The target was a DUF6378 domain-containing protein from an uncultured Caudovirales phage.

Target sequence: MNEPGKKKSILEEAGELVAGPREDDYGPPIDDWKRTAAIWSAILGITITAEQACMCMVGVKISRQVNKPSRDNLVDAAGYLLCIEMIEEVVRNERLSKSV

Starting binder sequence: GLSESEKEFLEKRDELVEAAEKSEGNARFQVLVQLMMLVEDNPEIMQYLLDNPDAVRKAASERAAKTSDPEQKENYESALDFVDAEYAEKKAQ

Co-folded model of the target and the binder:
């Protein structure tokens, strides 16, 4: 039986993995996402931006949750959503800088 | 030389890339999700490719040579330039 009040939500777990010092299990820093997207673009042979790559990882975790439920999929999806917020801030700032 | 797993990965990649090249908007996004599942399902192959930049260059060049879309060809070349700039000093010349 569940113990109320002692269990972290998936959002709380994801926030701790993304916002604090982290093991590298769940997501790279924002600058690493830019590098990762470029590498994936080269390997896959199609251009993928950092935001697209991270957004697609949310989609991956949702698809896997439908196929085989797991708490880790939900924590990971929430973590990637938080990463998307950080990436969008960086992308917005870069577009403003380049318009100069 | 490529292992059997690496050959299968590249075949699936080529199939999904062709689907993405024929898709736009949300349909293209859904194909990209499938490509990312291929990537996440094969972390050892992805790491091997990163550790062997000549293999990445060969794979991307083969794809660029087969595409007739000039924009996609430019995209492959730009991504290769970025990868070469960021990784070549660490792994190989």
């Amino acid at each position: 039986m569940n113990e109320p009040g002692k269990k972290k939500s998936i959002l709380e777990e994801a926030g701790e993995l993304v916002a604090g010092p982290r093991e590298d299990d769940y997501g790279p820093p924002i600058d690493d996402w830019k590098r990762t997207a470029a590498i994936w673009s080269a390997i896959l042979g199609i251009t993928i931006t950092a935001e697209q790559a991270c957004m697609c990882m949310v989609g991956v975790k949702i698809s896997r949750q439908v196929n085989k439920p797991s708490r880790d999929n939900l924590v990971d999806a929430a973590g990637y959503l938080l990463c998307i917020e950080m990436i969008e801030e960086v992308v917005r700032n870069e577009r403003l800088s380049k318009s100069v | 030389g490529l292992s059997e797993s690496e050959k299968e990965f590249l075949e699936k990649r080529d199939e999904l890339v062709e689907a993405a090249e024929k898709s736009e908007g949300n349909a293209r996004f859904q194909v990209l999700v499938q490509l990312m599942m291929l990537v996440e399902d094969n972390p050892e192959i992805m790491q091997y490719l990163l550790d062997n930049p000549d293999a990445v260059r060969k794979a991307a060049s083969e794809r660029a040579a087969k595409t007739s879309d000039p924009e996609q060809k430019e995209n492959y070349e730009s991504a290769l330039d970025f990868v070469d700039a960021e990784y070549a000093e660490k792994k190989a010349q």

All structures and binding effects described here were computed, not measured in a laboratory.

## Variant 1: Q72M and N75H

Gln72 and Asn75, in binder helix 5, only grazed the target's Gly45–Thr47 loop. Together, the mutations made little difference to predicted complex formation. Met72 reached target Thr49 and His75 hydrogen-bonded to the backbone of target Lys34, but the starting design remained the parent sequence.

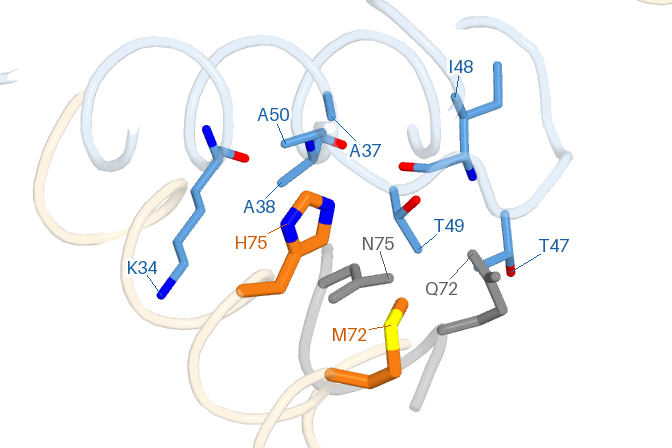
Q72M and N75H near target Lys34 and Thr49, with old side chains gray, new ones orange and target residues blue. Throughout, dashed lines are the polar contacts of just the one model drawn; only those that persist from model to model count as bonds in the text.

## Variant 2: R13F and Y87W

Arg13, in binder helix 1, touched target Leu44 and hydrogen-bonded to the target's Ile43 backbone; Tyr87 had no stable partner. The variant was predicted to bind more weakly than the parent sequence. Phe13 and Trp87 met target Ile43 and Ile39, respectively, but phenylalanine cannot supply that hydrogen bond, which may have contributed.

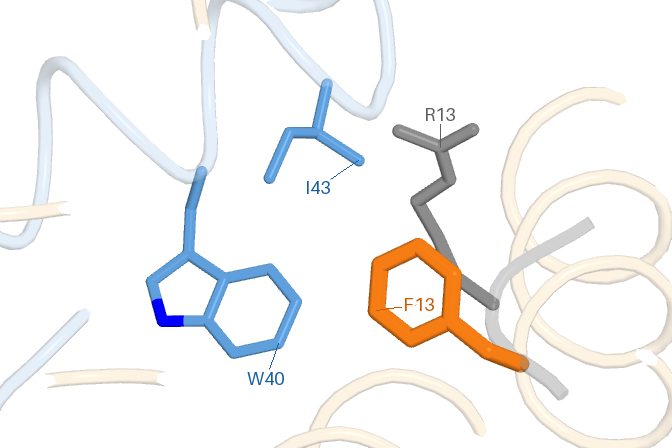
R13F beside target Trp40 and Ile43.

## Variant 3: D41L

Asp41, in binder helix 2, formed a salt bridge with target Arg64. Under D41L, predicted affinity fell sharply. No reliable complex emerged, probably because leucine could not pair with the arginine's positive charge.

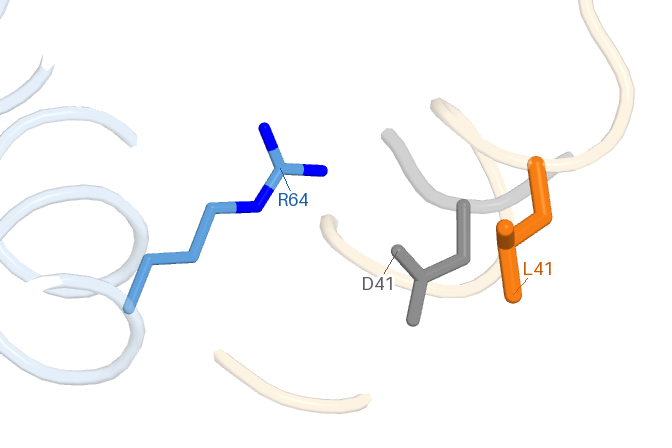
D41L beside target Arg64.

## Variant 4: V33L and L49I

Binder Val33 lay against target Cys56, Gly59 and Val60, and Leu49, in helix 3, against target Ile43. Judged against the parent sequence, the pair left predicted binding about the same. Both replacements kept those partners, as might be expected of similar hydrophobic side chains.

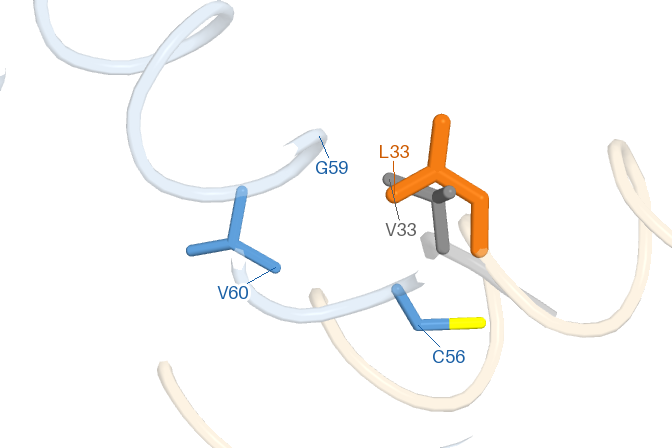
V33L with target Cys56, Gly59 and Val60.

## Variant 5: Y87L

Tyr87, in binder helix 5, had no lasting target contact. In the prediction, Y87L seemed binding-neutral. Leu87 also lacked a partner, suggesting that this position contributed little.

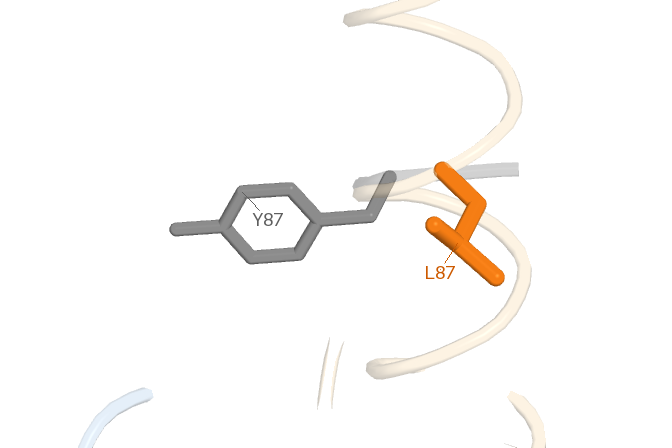
Y87L, with no target residue close enough to draw.

## Variant 6: M37K and V83A

Binder Met37 rested on target Val60, and Val83 on target Ala42. The consequence for predicted complex formation was a large loss. Lys37 kept Val60 and hydrogen-bonded to target Ser63, while Ala83 lost contact. Removing hydrophobic packing at 83 was a plausible cause, though untested alone.

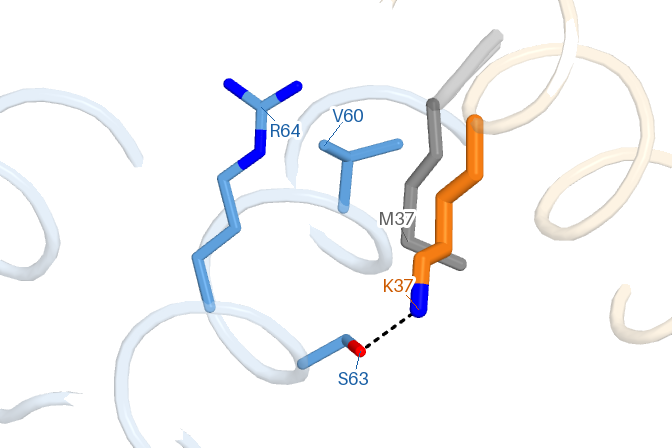
M37K with target Val60, Ser63 and Arg64.

## Variant 7: V39A and F82Y

Binder Val39 touched target Trp40 and Leu44; Phe82 touched target Arg35 and Ala38. Variant and parent sequence were predicted to bind about equally. Ala39 retained only Leu44, while Tyr82 kept both partners, presumably because the aromatic ring was preserved.

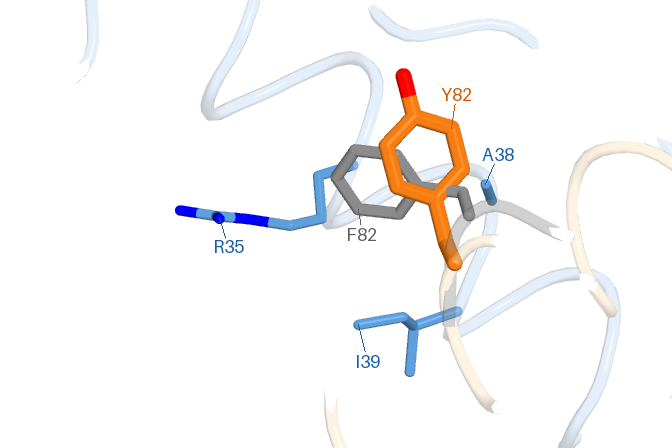
F82Y with target Arg35, Ala38 and Ile39.

## Variant 8: L35F

Leu35, in binder helix 2, sat against target Leu44. Under L35F, modelled affinity moved downward. The ring additionally reached target Trp40, but binder Val39 lost its contact with Leu44, suggesting that extra bulk disturbed neighboring packing.

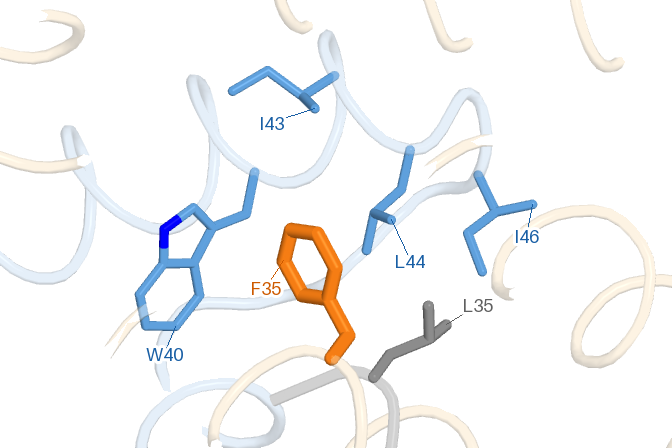
L35F among target Trp40, Ile43, Leu44 and Ile46.

## Variant 9: V17L and M37K

Val17, in binder helix 1, brushed target Leu44 and Gly45, while Met37 contacted target Val60. Relative to the parent sequence, the pair greatly diminished predicted binding. Without a dependable model of the complex, the loss could not be assigned to either mutation.

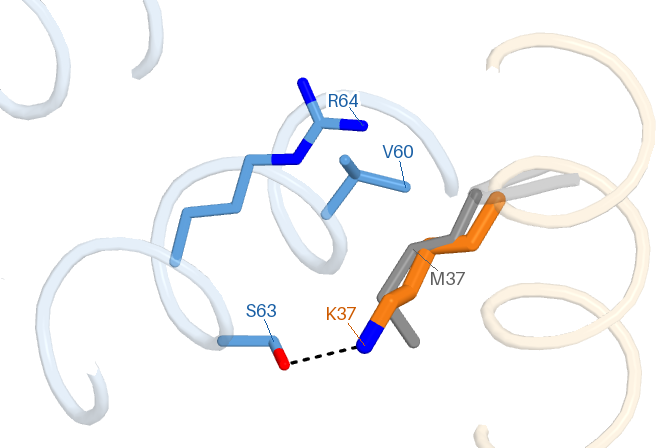
M37K near target Val60, Ser63 and Arg64.

## Variant 10: M36V and M37K

In binder helix 2, Met36 lay against target Trp40 and Cys56, and Met37 against target Val60. This combination seemed to help predicted binding, and it became the parent sequence. Val36 kept both partners and added target Met57 and Val60; Lys37 retained Val60, although binder Glu40 lost its salt bridges to target Lys61 and Arg64. Compact, branched valine may have fitted this hydrophobic patch better. Since M37K had also appeared in two poor variants, its effect could have depended on its companions.

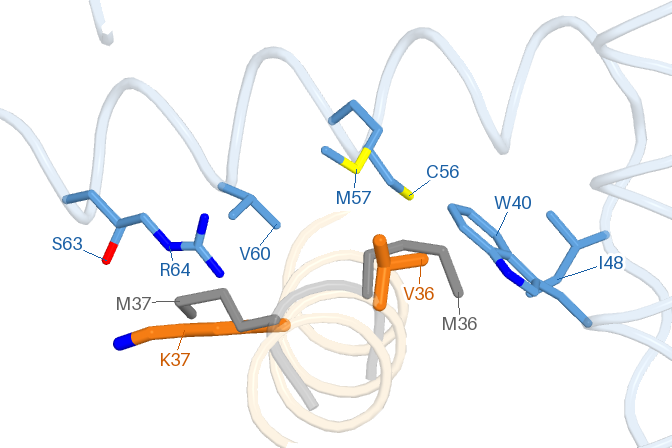
M36V and M37K with target Trp40, Cys56, Met57 and Val60.

## Variant 11: L32A

Leu32, in binder helix 2, now contacted Ile46 in the target loop. L32A brought a large loss in predicted complex formation. No convincing arrangement was found; alanine was probably too short to reach the loop.

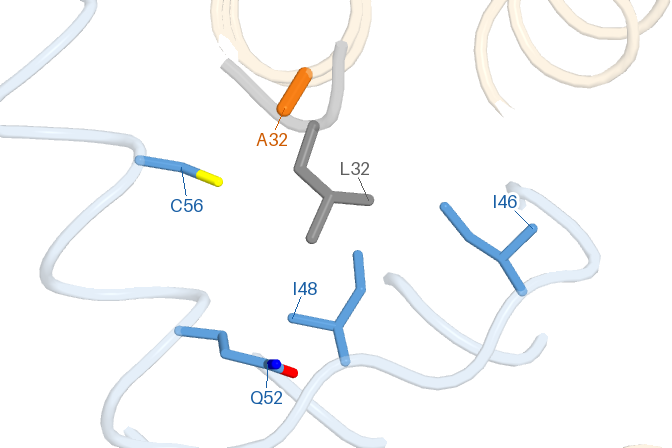
L32A near target Ile46, Ile48, Gln52 and Cys56.

## Variant 12: Q72E

Binder Gln72 made only glancing contact with target Thr47. The variant was expected to bind much like the parent sequence. Glu72 hydrogen-bonded to Thr47, but binder Tyr76 lost contact with target Gly45, possibly offsetting the gain.

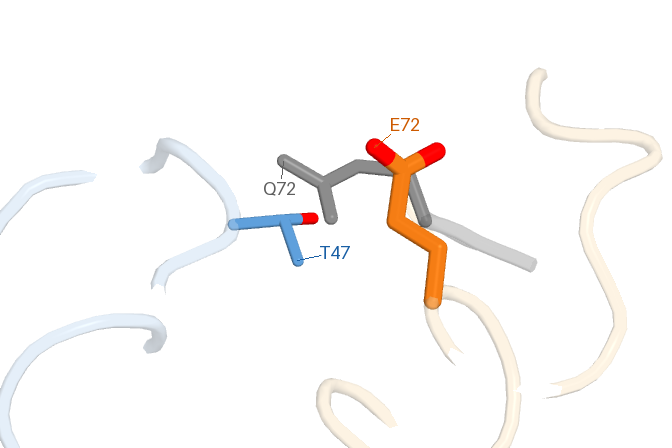
Q72E beside target Thr47.

## Variant 13: R28V and D41E

Binder Arg28 skimmed target Ile46 and Thr47, while Asp41 paired with target Arg64. Under these mutations, computed affinity dropped steeply. No reliable complex was obtained. Glutamate preserved the charge, so its extra length may have mattered, but R28V could equally have been responsible.

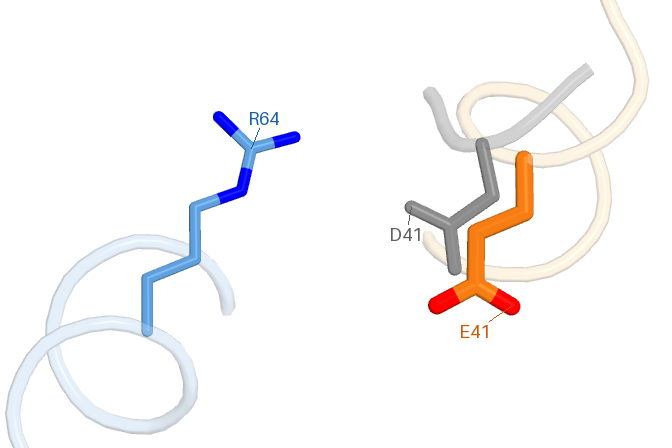
D41E beside target Arg64.

## Variant 14: F29I and R63P

Binder Phe29 covered target Met55 and Cys56; Arg63, in binder helix 4, lightly touched target Gly45. Against the parent sequence, the pair conferred much poorer predicted binding. Neither replacement held a stable contact. Losing the ring's broad surface and placing proline in a helix were both plausible causes.

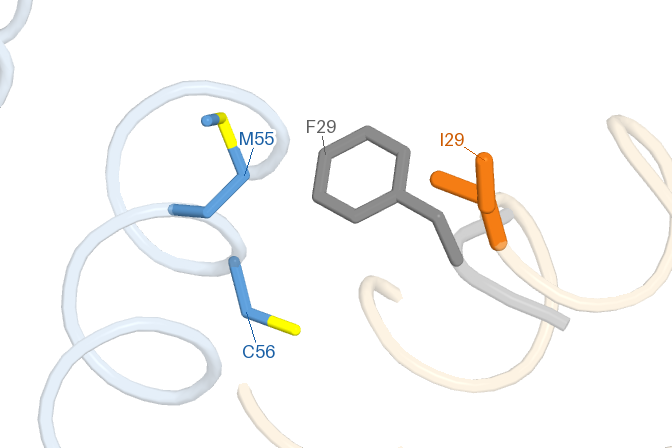
F29I near target Met55 and Cys56.

## Variant 15: L49Y

Leu49, in binder helix 3, rested on target Ile43. L49Y appeared to help binding in the prediction and was carried forward. Tyr49 kept the same partner, so the contacts did not explain the gain, although its ring might have covered Ile43 better than leucine or isoleucine.

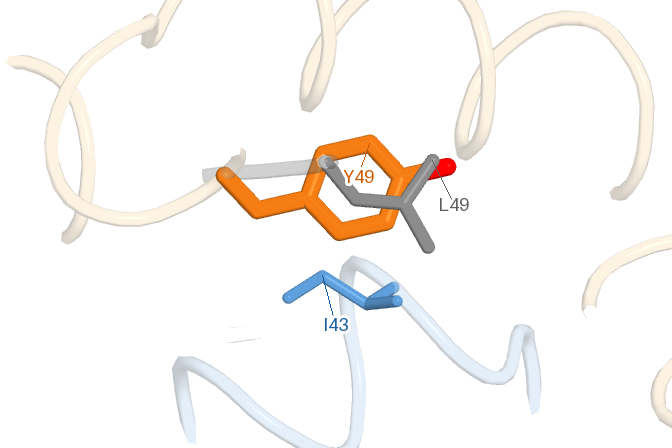
L49Y beside target Ile43.

## Variant 16: L32K and N75I

Binder Leu32 touched target Ile46, and Asn75 now hydrogen-bonded to target Thr47. The result was a gain in predicted complex formation, and both mutations entered the parent sequence. Lys32 kept Ile46 and hydrogen-bonded to the target's Thr47 backbone and Gln52. Ile75 nestled against target Ala38 and Thr47, and binder Arg63 gained a hydrogen bond to the target's Ala42 backbone. Unlike alanine, lysine could plausibly preserve packing with its long stem while adding a polar tip, but neither mutation was tested alone.

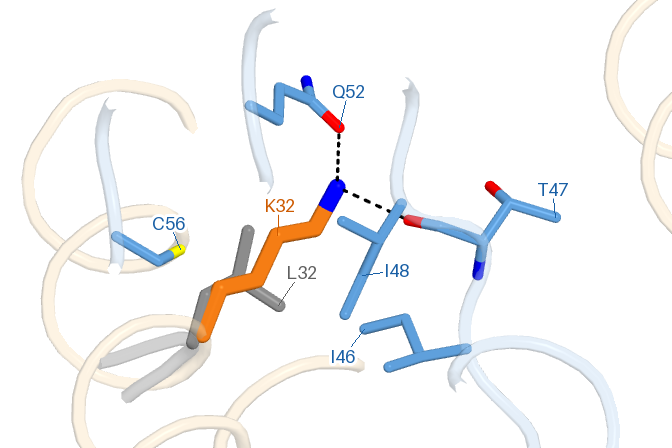
L32K with target Ile46, Thr47 and Gln52.

## Variant 17: Y76F and A79Y

In binder helix 5, Tyr76 contacted target Ser41, Ala42 and Thr47, and Ala79 faced target Ala38. The variant was predicted to bind less tightly than the parent sequence. Phe76 retained only Ser41, Tyr79 stayed on Ala38, and binder helix 3 lost some of its original contacts. Either the missing hydroxyl or the added bulk may have shifted the fit.

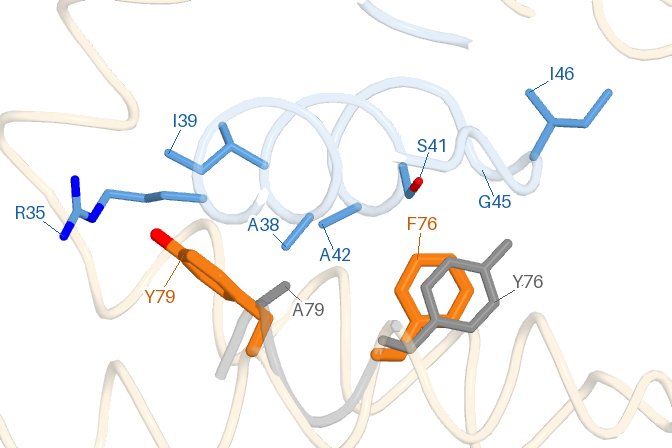
Y76F and A79Y near target Ala38, Ser41 and Ala42.

## Variant 18: L35W

Binder Leu35 still lay against target Leu44. Under L35W, predicted affinity declined. Trp35 spread across target Trp40, Ser41, Leu44, Ile46 and Ile48, but binder Phe9 lost its contact with target Ile43. As with phenylalanine, a large ring apparently gained local contacts at the expense of packing elsewhere.

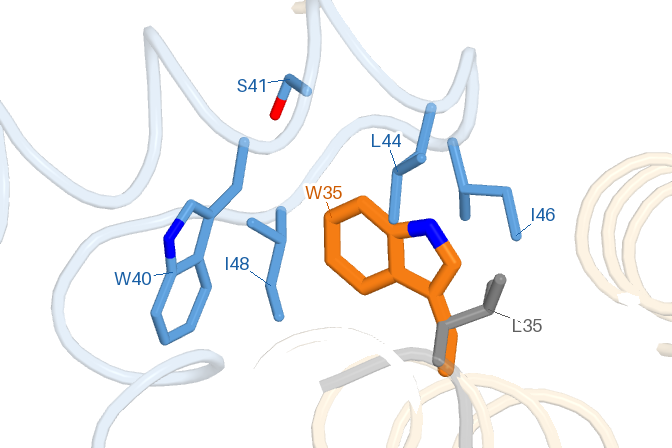
L35W among target Trp40, Ser41, Leu44, Ile46 and Ile48.

## Variant 19: F29W and F82R

Binder Phe29 touched target Met55 and Cys56, while Phe82 spanned target Lys34, Arg35, Ala38 and Ile39. Compared with the parent sequence, the pair diminished predicted binding. Trp29 kept only Met55, and Arg82 only Lys34 and Arg35. Reduced hydrophobic packing at either site, or repulsion between Arg82 and its positive neighbors, could have been responsible.

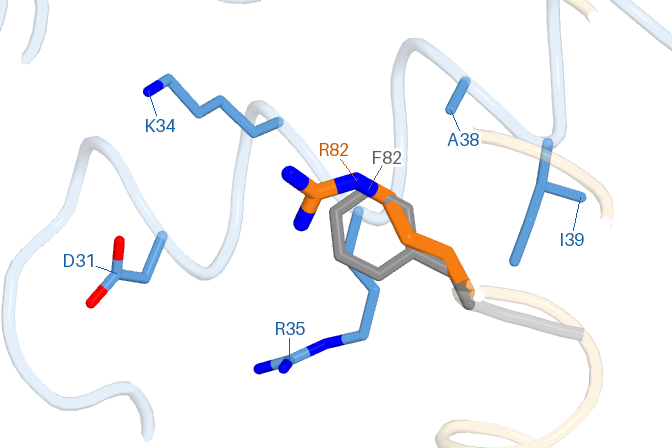
F82R near target Lys34, Arg35, Ala38 and Ile39.

## The resulting design

Variant 16 was the best overall. It carried L32K, M36V, M37K, L49Y and N75I, had a confidently modelled interface, and was predicted to bind far better than the starting design.

Final binder sequence: GLSESEKEFLEKRDELVEAAEKSEGNARFQVKVQLVKLVEDNPEIMQYYLDNPDAVRKAASERAAKTSDPEQKEIYESALDFVDAEYAEKKAQ

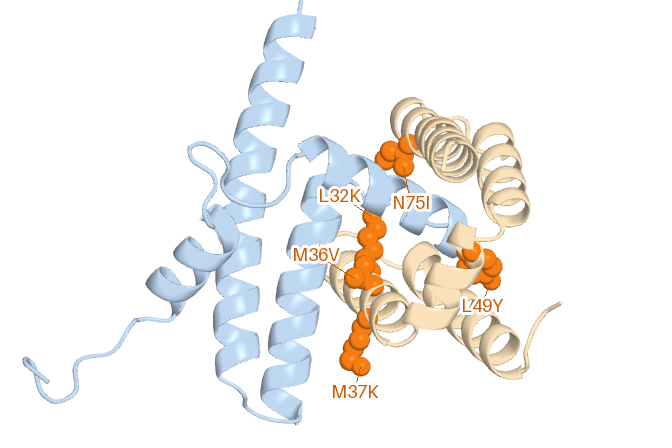
The final complex, with the target pale blue, the binder pale orange and the mutated side chains as orange spheres.

## What the predictions favored

The predictions favored a hydrophobic face on binder helix 2, covering target Trp40, Leu44, Met55, Cys56 and Val60, with phenylalanine at 29, leucine at 35 and valine at 36, the last alongside lysine at 37. Polar contacts flanked this face: binder Asp41 paired with target Arg64, and Lys32 supplied both reach and hydrogen bonds at the target loop.

Target Ile43 was best served by tyrosine at binder position 49, with Arg13 bonding to its backbone. Along the target's Lys34–Ala42 stretch, the favored binder residues were isoleucine at 75, tyrosine at 76, alanine at 79 and an aromatic ring at 82. Positions 33, 72 and 87 tolerated some substitution.

The clearest changes to avoid were leucine at 41, alanine at 32 and aromatic rings at 35. Replacing Arg13 or Phe29, shrinking Val83, enlarging Ala79, or introducing Pro63 or Arg82 also looked unfavorable, though only in paired mutations. Extra contacts alone did not ensure better predicted binding.